User: What is the target?

Expert: PhoB from Bacillota, a transcriptional regulator of the phosphate response.

User: Here are the sequences.

Target: MVRIEAVLRRTASRCGKLTFTGLTIKPAKGEAQVDGAPLELTNFEFRLLHMFMQHPGQILSRTQILDTIYENNEKAVTERTIDVHIKNLREKIKEKTPKDYIQTVRGMGYKFAAN

Starting minibinder, 77 residues: SEFERELEEFEEKLEEMADRIMEARDAGASRKRLDEAANLLGKNMDALYMIRKGKDQEKYLKQIKELLEDMERVLNQ

Here is the predicted structure of the unmutated complex.
Amino acid sequence: MVRIEAVLRRTASRCGKLTFTGLTIKPAKGEAQVDGAPLELTNFEFRLLHMFMQHPGQILSRTQILDTIYENNEKAVTERTIDVHIKNLREKIKEKTPKDYIQTVRGMGYKFAAN
Amino acid sequence: SEFERELEEFEEKLEEMADRIMEARDAGASRKRLDEAANLLGKNMDALYMIRKGKDQEKYLKQIKELLEDMERVLNQ
């Protein structure tokens, strides 16, 4: 089986940048910006943003978010804490742009999409 | 076990601290103070995860206690 697509995705993620409608991150450098303005994110907020940008348009429950950030989470970290970080991340973005990238889908979780 | 009960107590304290951060935000706390509290919360979440995965339990238990003290200080300012 040819694994060219998996290698290309890994390489782009490690060496490049992710961009979605004016929001850009450089995972290898831990850098984030929106519309050219830097975002000063905590370590956890950056990890959240990185995870969301890898799943655009997907509704992710708090459990799914934790399972992505903490490998084999097994409910080691409470879901309640996620809301703090999501709220802070959304507010830092709102300080720089009117675009709403991280949207609450009531009763289901959070979705990454511009609009 | 007694160790597991201690971890459950820490997890409950983290939930309490998360609620207090949200309350401080609703009460108009500064961006700087909210960032400081959130950063400490994230470090505490990481430490708890490491303990439950069985890594350097004594180190991370000490770290959790120090982080909780720091969070109390920040949230009581």
């Amino acid at each position: 089986m040819v694994r060219i697509e998996a290698v290309l995705r890994r390489t782009a993620s490690r060496c490049g940048k992710l961009t979605f409608t004016g929001l850009t991150i450089k995972p290898a450098k831990g850098e984030a910006q929106v519309d050219g303005a830097p975002l000063e994110l905590t370590n956890f907020e950056f990890r959240l943003l990185h995870m969301f940008m890898q799943h655009p348009g997907q509704i992710l429950s708090r459990t799914q978010i934790l399972d992505t950030i903490y490998e084999n989470n097994e409910k080691a970290v409470t879901e309640r804490t996620i809301d703090v970080h999501i709220k802070n991340l959304r507010e830092k973005i709102k300080e720089k742009t009117p675009k709403d990238y991280i949207q609450t889908v009531r009763g289901m979780g959070y979705k990454f999409a511009a609009n | 076990s007694e160790f597991e009960r201690e971890l459950e107590e820490f997890e409950e304290k983290l939930e309490e601290m998360a609620d207090r951060i949200m309350e401080a935000r609703d009460a108009g706390a500064s961006r700087k103070r909210l960032d400081e509290a959130a950063n400490l919360l994230g470090k505490n979440m990481d430490a708890l995860y490491m303990i439950r995965k069985g890594k350097d339990q004594e180190k991370y238990l000490k770290q959790i206690k120090e982080l909780l003290e720091d969070m109390e200080r920040v949230l009581n300012q």

Where is the site?

Expert: It spans helical target residues, including R47, Y70 and a stretch from R80 to E95, plus the E71–T78 loop. The binder's first two helices face it. All structures and binding effects here come from computation, not measurement.

User: How would you characterise the impact of binder mutations L14F and M45F on the bound state?

Expert: It is predicted to be greatly destabilised. L14 only grazes target T81, but M45 nestles among target F44, Y70, V77, T81 and H85. No reliable pose emerges; a rigid ring may not fit where flexible methionine does.

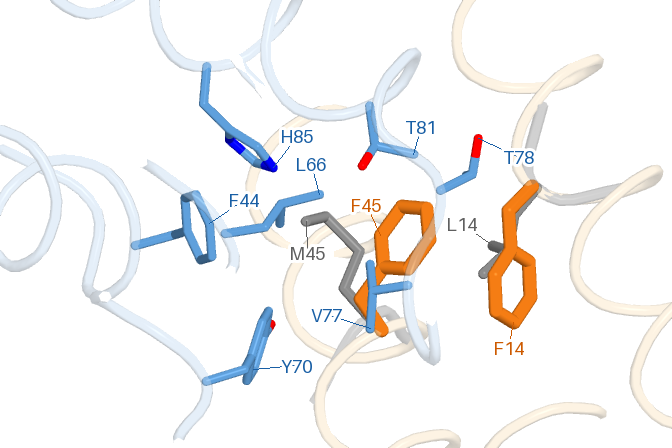
M45F and L14F overlaid on the starting pose near target F44, Y70, T81 and H85, with old side chains gray, new ones orange and target residues blue. These views use one predicted model apiece and draw its polar contacts as dashes; only those that persist from model to model count as bonds in the text.

User: How would E11N and D46M change engagement with the target?

Expert: They weaken predicted engagement. N11 hydrogen-bonds to the backbone of target A76 and T78, which E11 only brushes. M46 rests against target Y70 but loses aspartate's hydrogen bond to it and salt bridge to target R47, probably the greater cost.

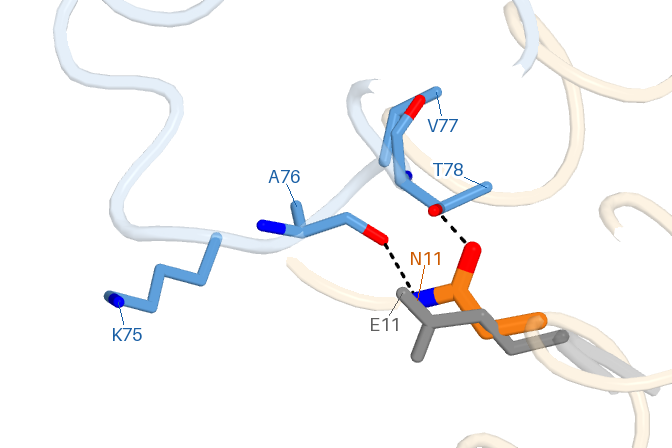
E11N beside target K75, A76, V77 and T78.

User: With E15Y, A18V and L41A, does the binder become less sticky?

Expert: Yes, far less in the prediction. The original residues cover target T78, T81, V84 and H85. Now the pose changes: V18 and A41 meet target M108, and Y15 finds no lasting partner. Shrinking L41 may remove a hydrophobic anchor.

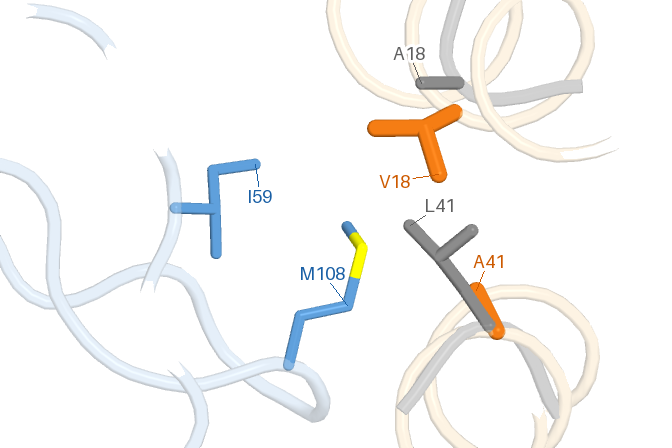
L41A and A18V near target I59 and M108, with the old binder overlaid on the new pose.

User: What do E11A, E15W and A18V do to the bound state?

Expert: They sharply destabilise the modelled complex, leaving no dependable pose. On helix 1, E15 lies against target T78 and A18 against target T81, so larger replacements may crowd that surface.

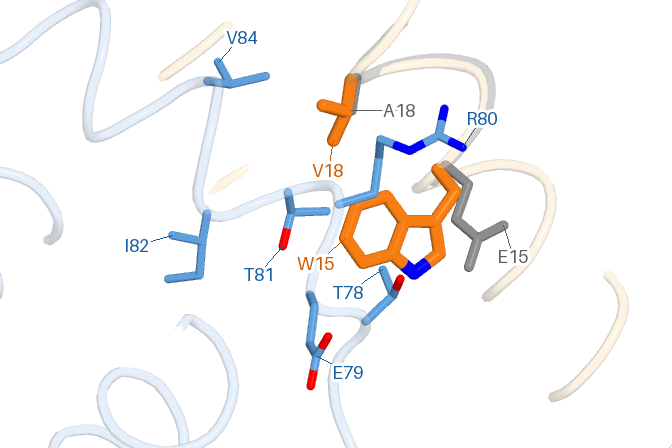
E15W and A18V overlaid on the starting pose near target T78, R80 and T81.

User: How would A38M and L41I change engagement?

Expert: Predicted engagement weakens greatly. On helix 2, M38 presses against target V84 and H85, which alanine barely reaches, while I41 keeps target T81 and H85 but loses V84. Methionine may intrude on space that leucine fills better.

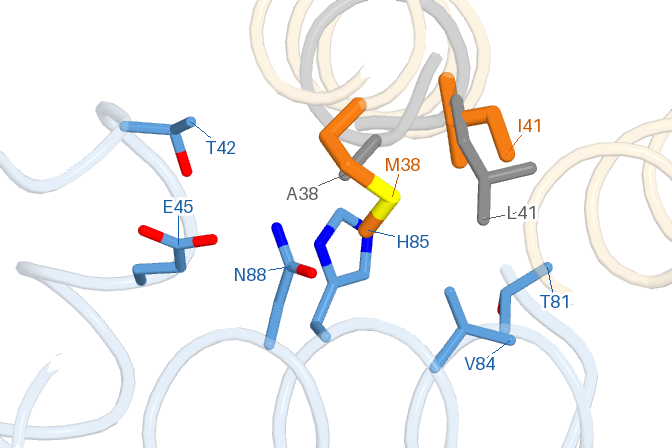
A38M and L41I beside target T81, V84 and H85.

User: Is the binder less sticky with D46H and Y49M?

Expert: Yes, much less by prediction, with no credible pose. D46's bonds to target R47 and Y70 are at stake, as are Y49's packing against Y70 and hydrogen bond to the target E71 backbone. Neither replacement offers the same chemistry.

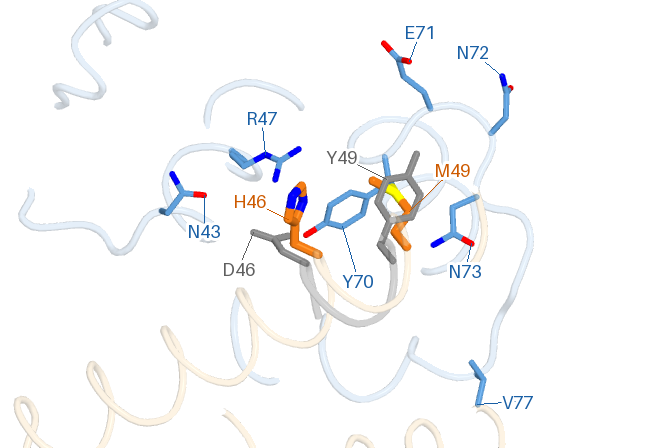
Y49M and D46H near target R47, Y70 and E71.

User: What is the impact of L14Q and M22L on the bound state?

Expert: It is predicted to be stabilised. Q14 packs against target T81 and adds a hydrogen bond to the target T78 backbone, which leucine's side chain cannot make. M22 touches only target V84, whereas branched L22 also reaches R80, D83 and K87. Either could explain the gain, and both enter the working design.

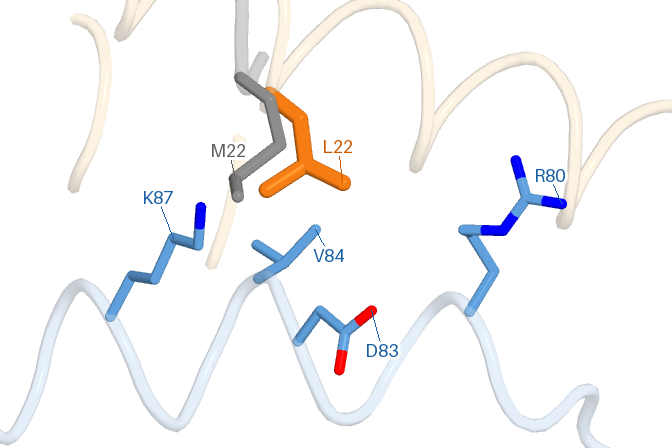
M22L among target R80, D83, V84 and K87.

User: How would L22A and Y49W alter that design's engagement?

Expert: They greatly weaken computed engagement, and no convincing pose remains. Alanine is too short to copy L22's packing around target V84. Tryptophan lacks the hydroxyl with which Y49 can bond to the target backbone at Y70 and E71.

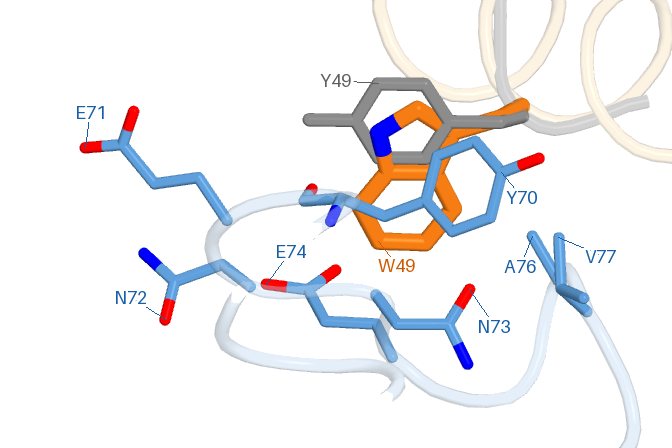
Y49W overlaid on the working design's pose near target Y70, E71 and N73.

User: Do E15H, L48F and Y49F make it less sticky?

Expert: Yes, the prediction is far poorer, without a trustworthy pose. E15 lies against target T78 and R80, and L48 skims target A76. F49 keeps the ring but cannot form tyrosine's hydrogen bonds, though the other new rings could also be responsible.

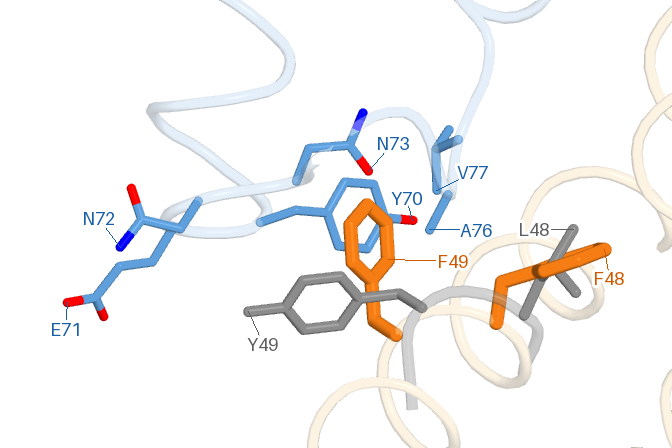
Y49F and L48F overlaid on the working design's pose near target Y70, E71 and A76.

User: How does the bound state respond to E15W and I21V?

Expert: Predicted stability falls steeply, and the pose is unresolved. Valine shortens a side chain touching target V84. Every ring tried at binder position 15 accompanies a large loss, suggesting poor fit beside target T78, although none appears alone.

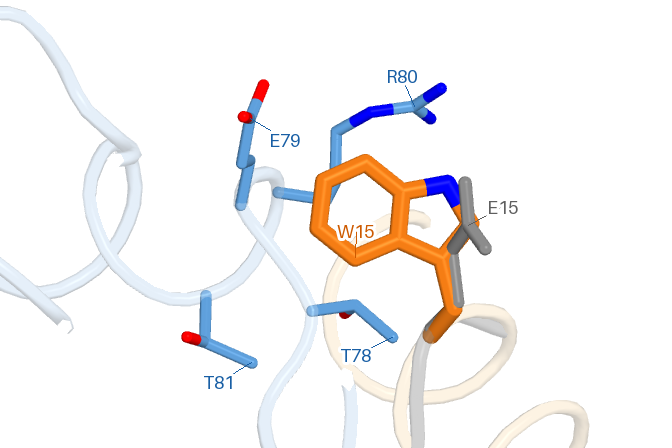
E15W overlaid on the working design's pose near target T78, R80 and T81.

User: What would Q14L, A38M and Q57P do to engagement?

Expert: Weaken it greatly, the predictions say. L14 loses glutamine's hold on target T78 and T81. M38 pushes against target V84, H85 and N88, while binder L22 loses target R80 and D83, again suggesting crowding. Position 57 has no stable target contact either way, but proline could disturb helix 3.

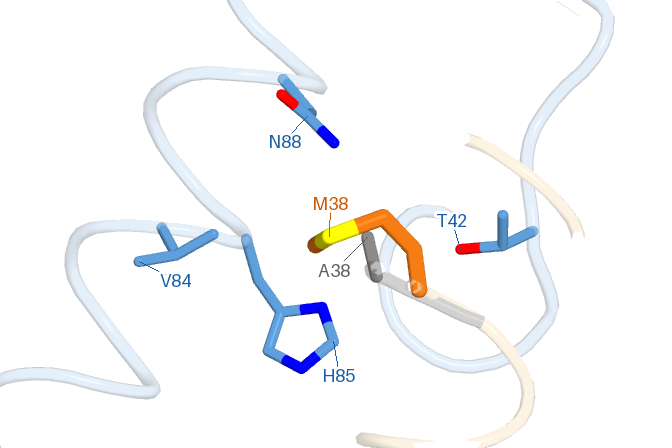
A38M beside target V84, H85 and N88.

User: Does stickiness fall with R31N, L34I and D46E?

Expert: Yes, predicted stickiness falls a long way. Short, neutral N31 loses arginine's salt bridge to target E95. I34, like leucine, just grazes target N88, and E46 keeps the bonds to target R47 and Y70. Binder R25 also loses its bridge to target E91, so weaker charge pairing is a plausible cause.

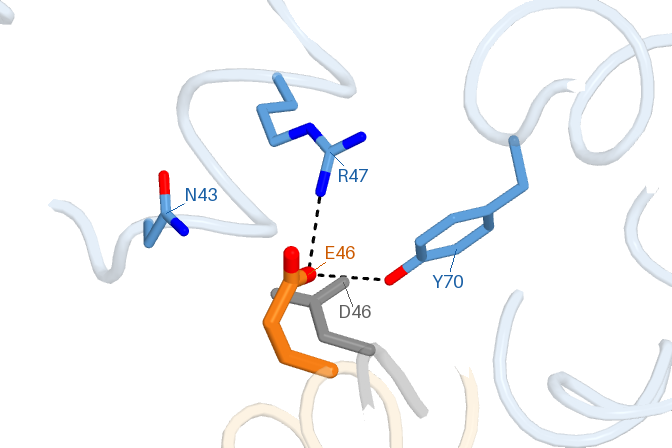
D46E beside target N43, R47 and Y70.

User: How would you characterise the bound state with L7F, E11K and K13Q?

Expert: It is predicted to be more stable. F7 reaches target A76, which L7 does not. K11 trades glutamate's contact with A76 for packing against target T78 and a hydrogen bond to the target K75 backbone. Position 13 stays off the interface, while binder Q14 gains contact with target V77 and another bond to T78. A better grip on this loop probably helps, and all three join the working design.

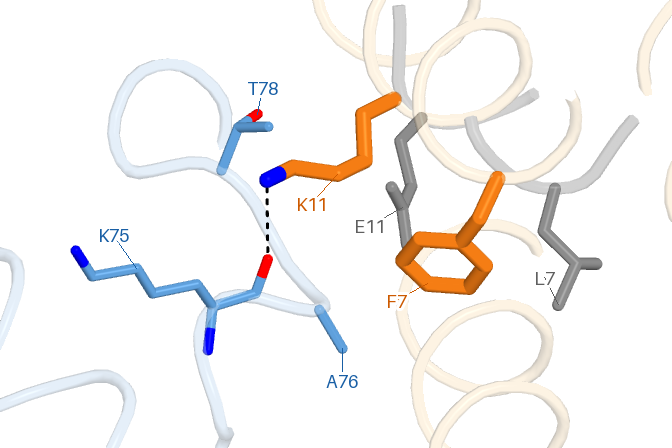
E11K and L7F beside target K75, A76 and T78.

User: How would D19T, D35N and Y49K change engagement?

Expert: Modelled engagement drops sharply, with no reliable pose. D19 can no longer form its salt bridge to target R80, nor D35 to target K92, and Y49's ring against target Y70 is gone. Any relief of repulsion between D35 and target E45 seems insufficient.

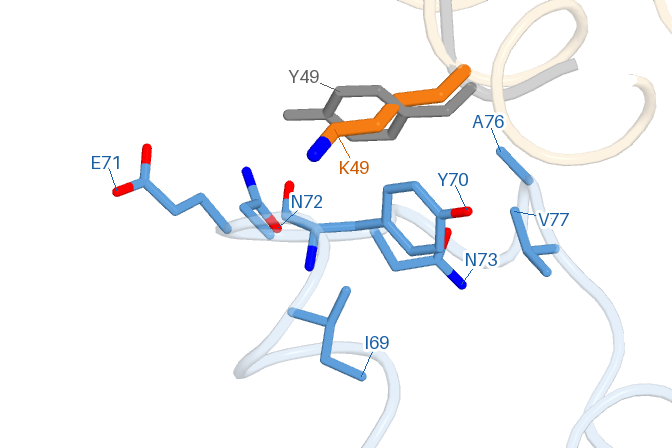
Y49K overlaid on the working design's pose near target Y70, E71 and N73.

User: Is the Q14H and R25L variant less sticky?

Expert: Yes, as predicted. H14 hydrogen-bonds to target T81 but gives up glutamine's bonds to target T78. L25 still touches target K87 but loses hydrogen bonds to its backbone and N88, and the salt bridge to E91. A new bridge from binder D26 to K87 apparently cannot compensate.

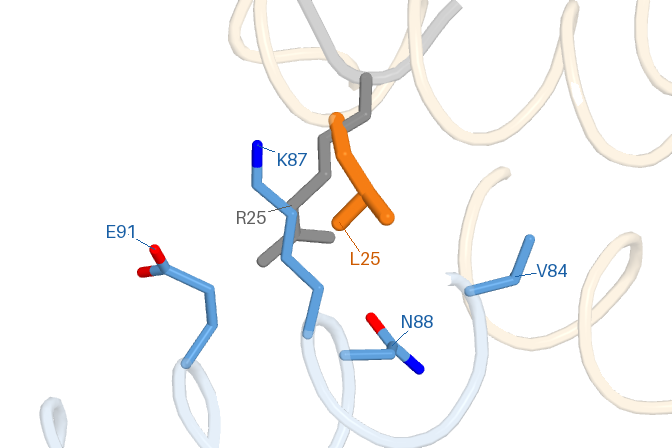
R25L beside target K87, N88 and E91.

User: What impact do F7R and K53S have on the bound state?

Expert: A large predicted destabilisation, with no dependable pose. R7 replaces the ring on target A76. Serine lacks the charge and reach with which K53 pairs with target E74 and bonds to the target N72 backbone. Both may loosen the loop contact.

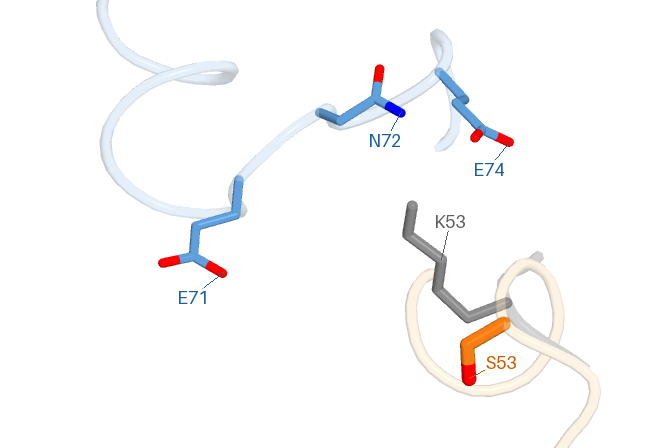
K53S overlaid on the working design's pose near target E71, N72 and E74.

User: Which design is best overall?

Expert: The one carrying L7F, E11K, K13Q, L14Q and M22L. It has a confidently modelled interface and is predicted to bind far better than the start.

Final sequence: SEFEREFEEFKEQQEEMADRILEARDAGASRKRLDEAANLLGKNMDALYMIRKGKDQEKYLKQIKELLEDMERVLNQ

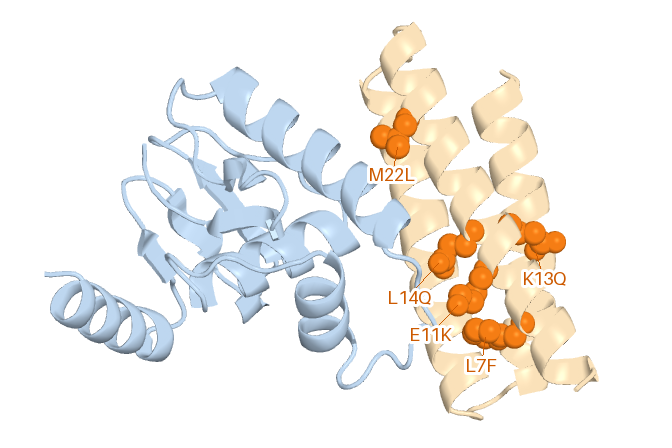
The final complex, with the target pale blue, the binder pale orange and side chains that differ from the start as orange spheres.

User: What does this target want from a binder?

Expert: The mutations come in groups, so individual roles are inferred. The predictions favor a hydrophobic centre, with binder I21, L22, L41 and M45 covering the target surface around T81, V84 and H85. Along the target's E71–T78 loop, they favor aromatic F7 and hydrogen bonding from binder K11, Q14, Y49 and K53.

Around these, they favor complementary charges: binder D19, D35 and D46 facing target R80, K92 and R47, and binder R25, R31 and K53 facing target E91, E95 and E74.

They disfavor rings at binder positions 15 and 45, larger side chains at 18 and 38, trimming the hydrophobic centre, replacing Y49, and neutralising those salt bridges.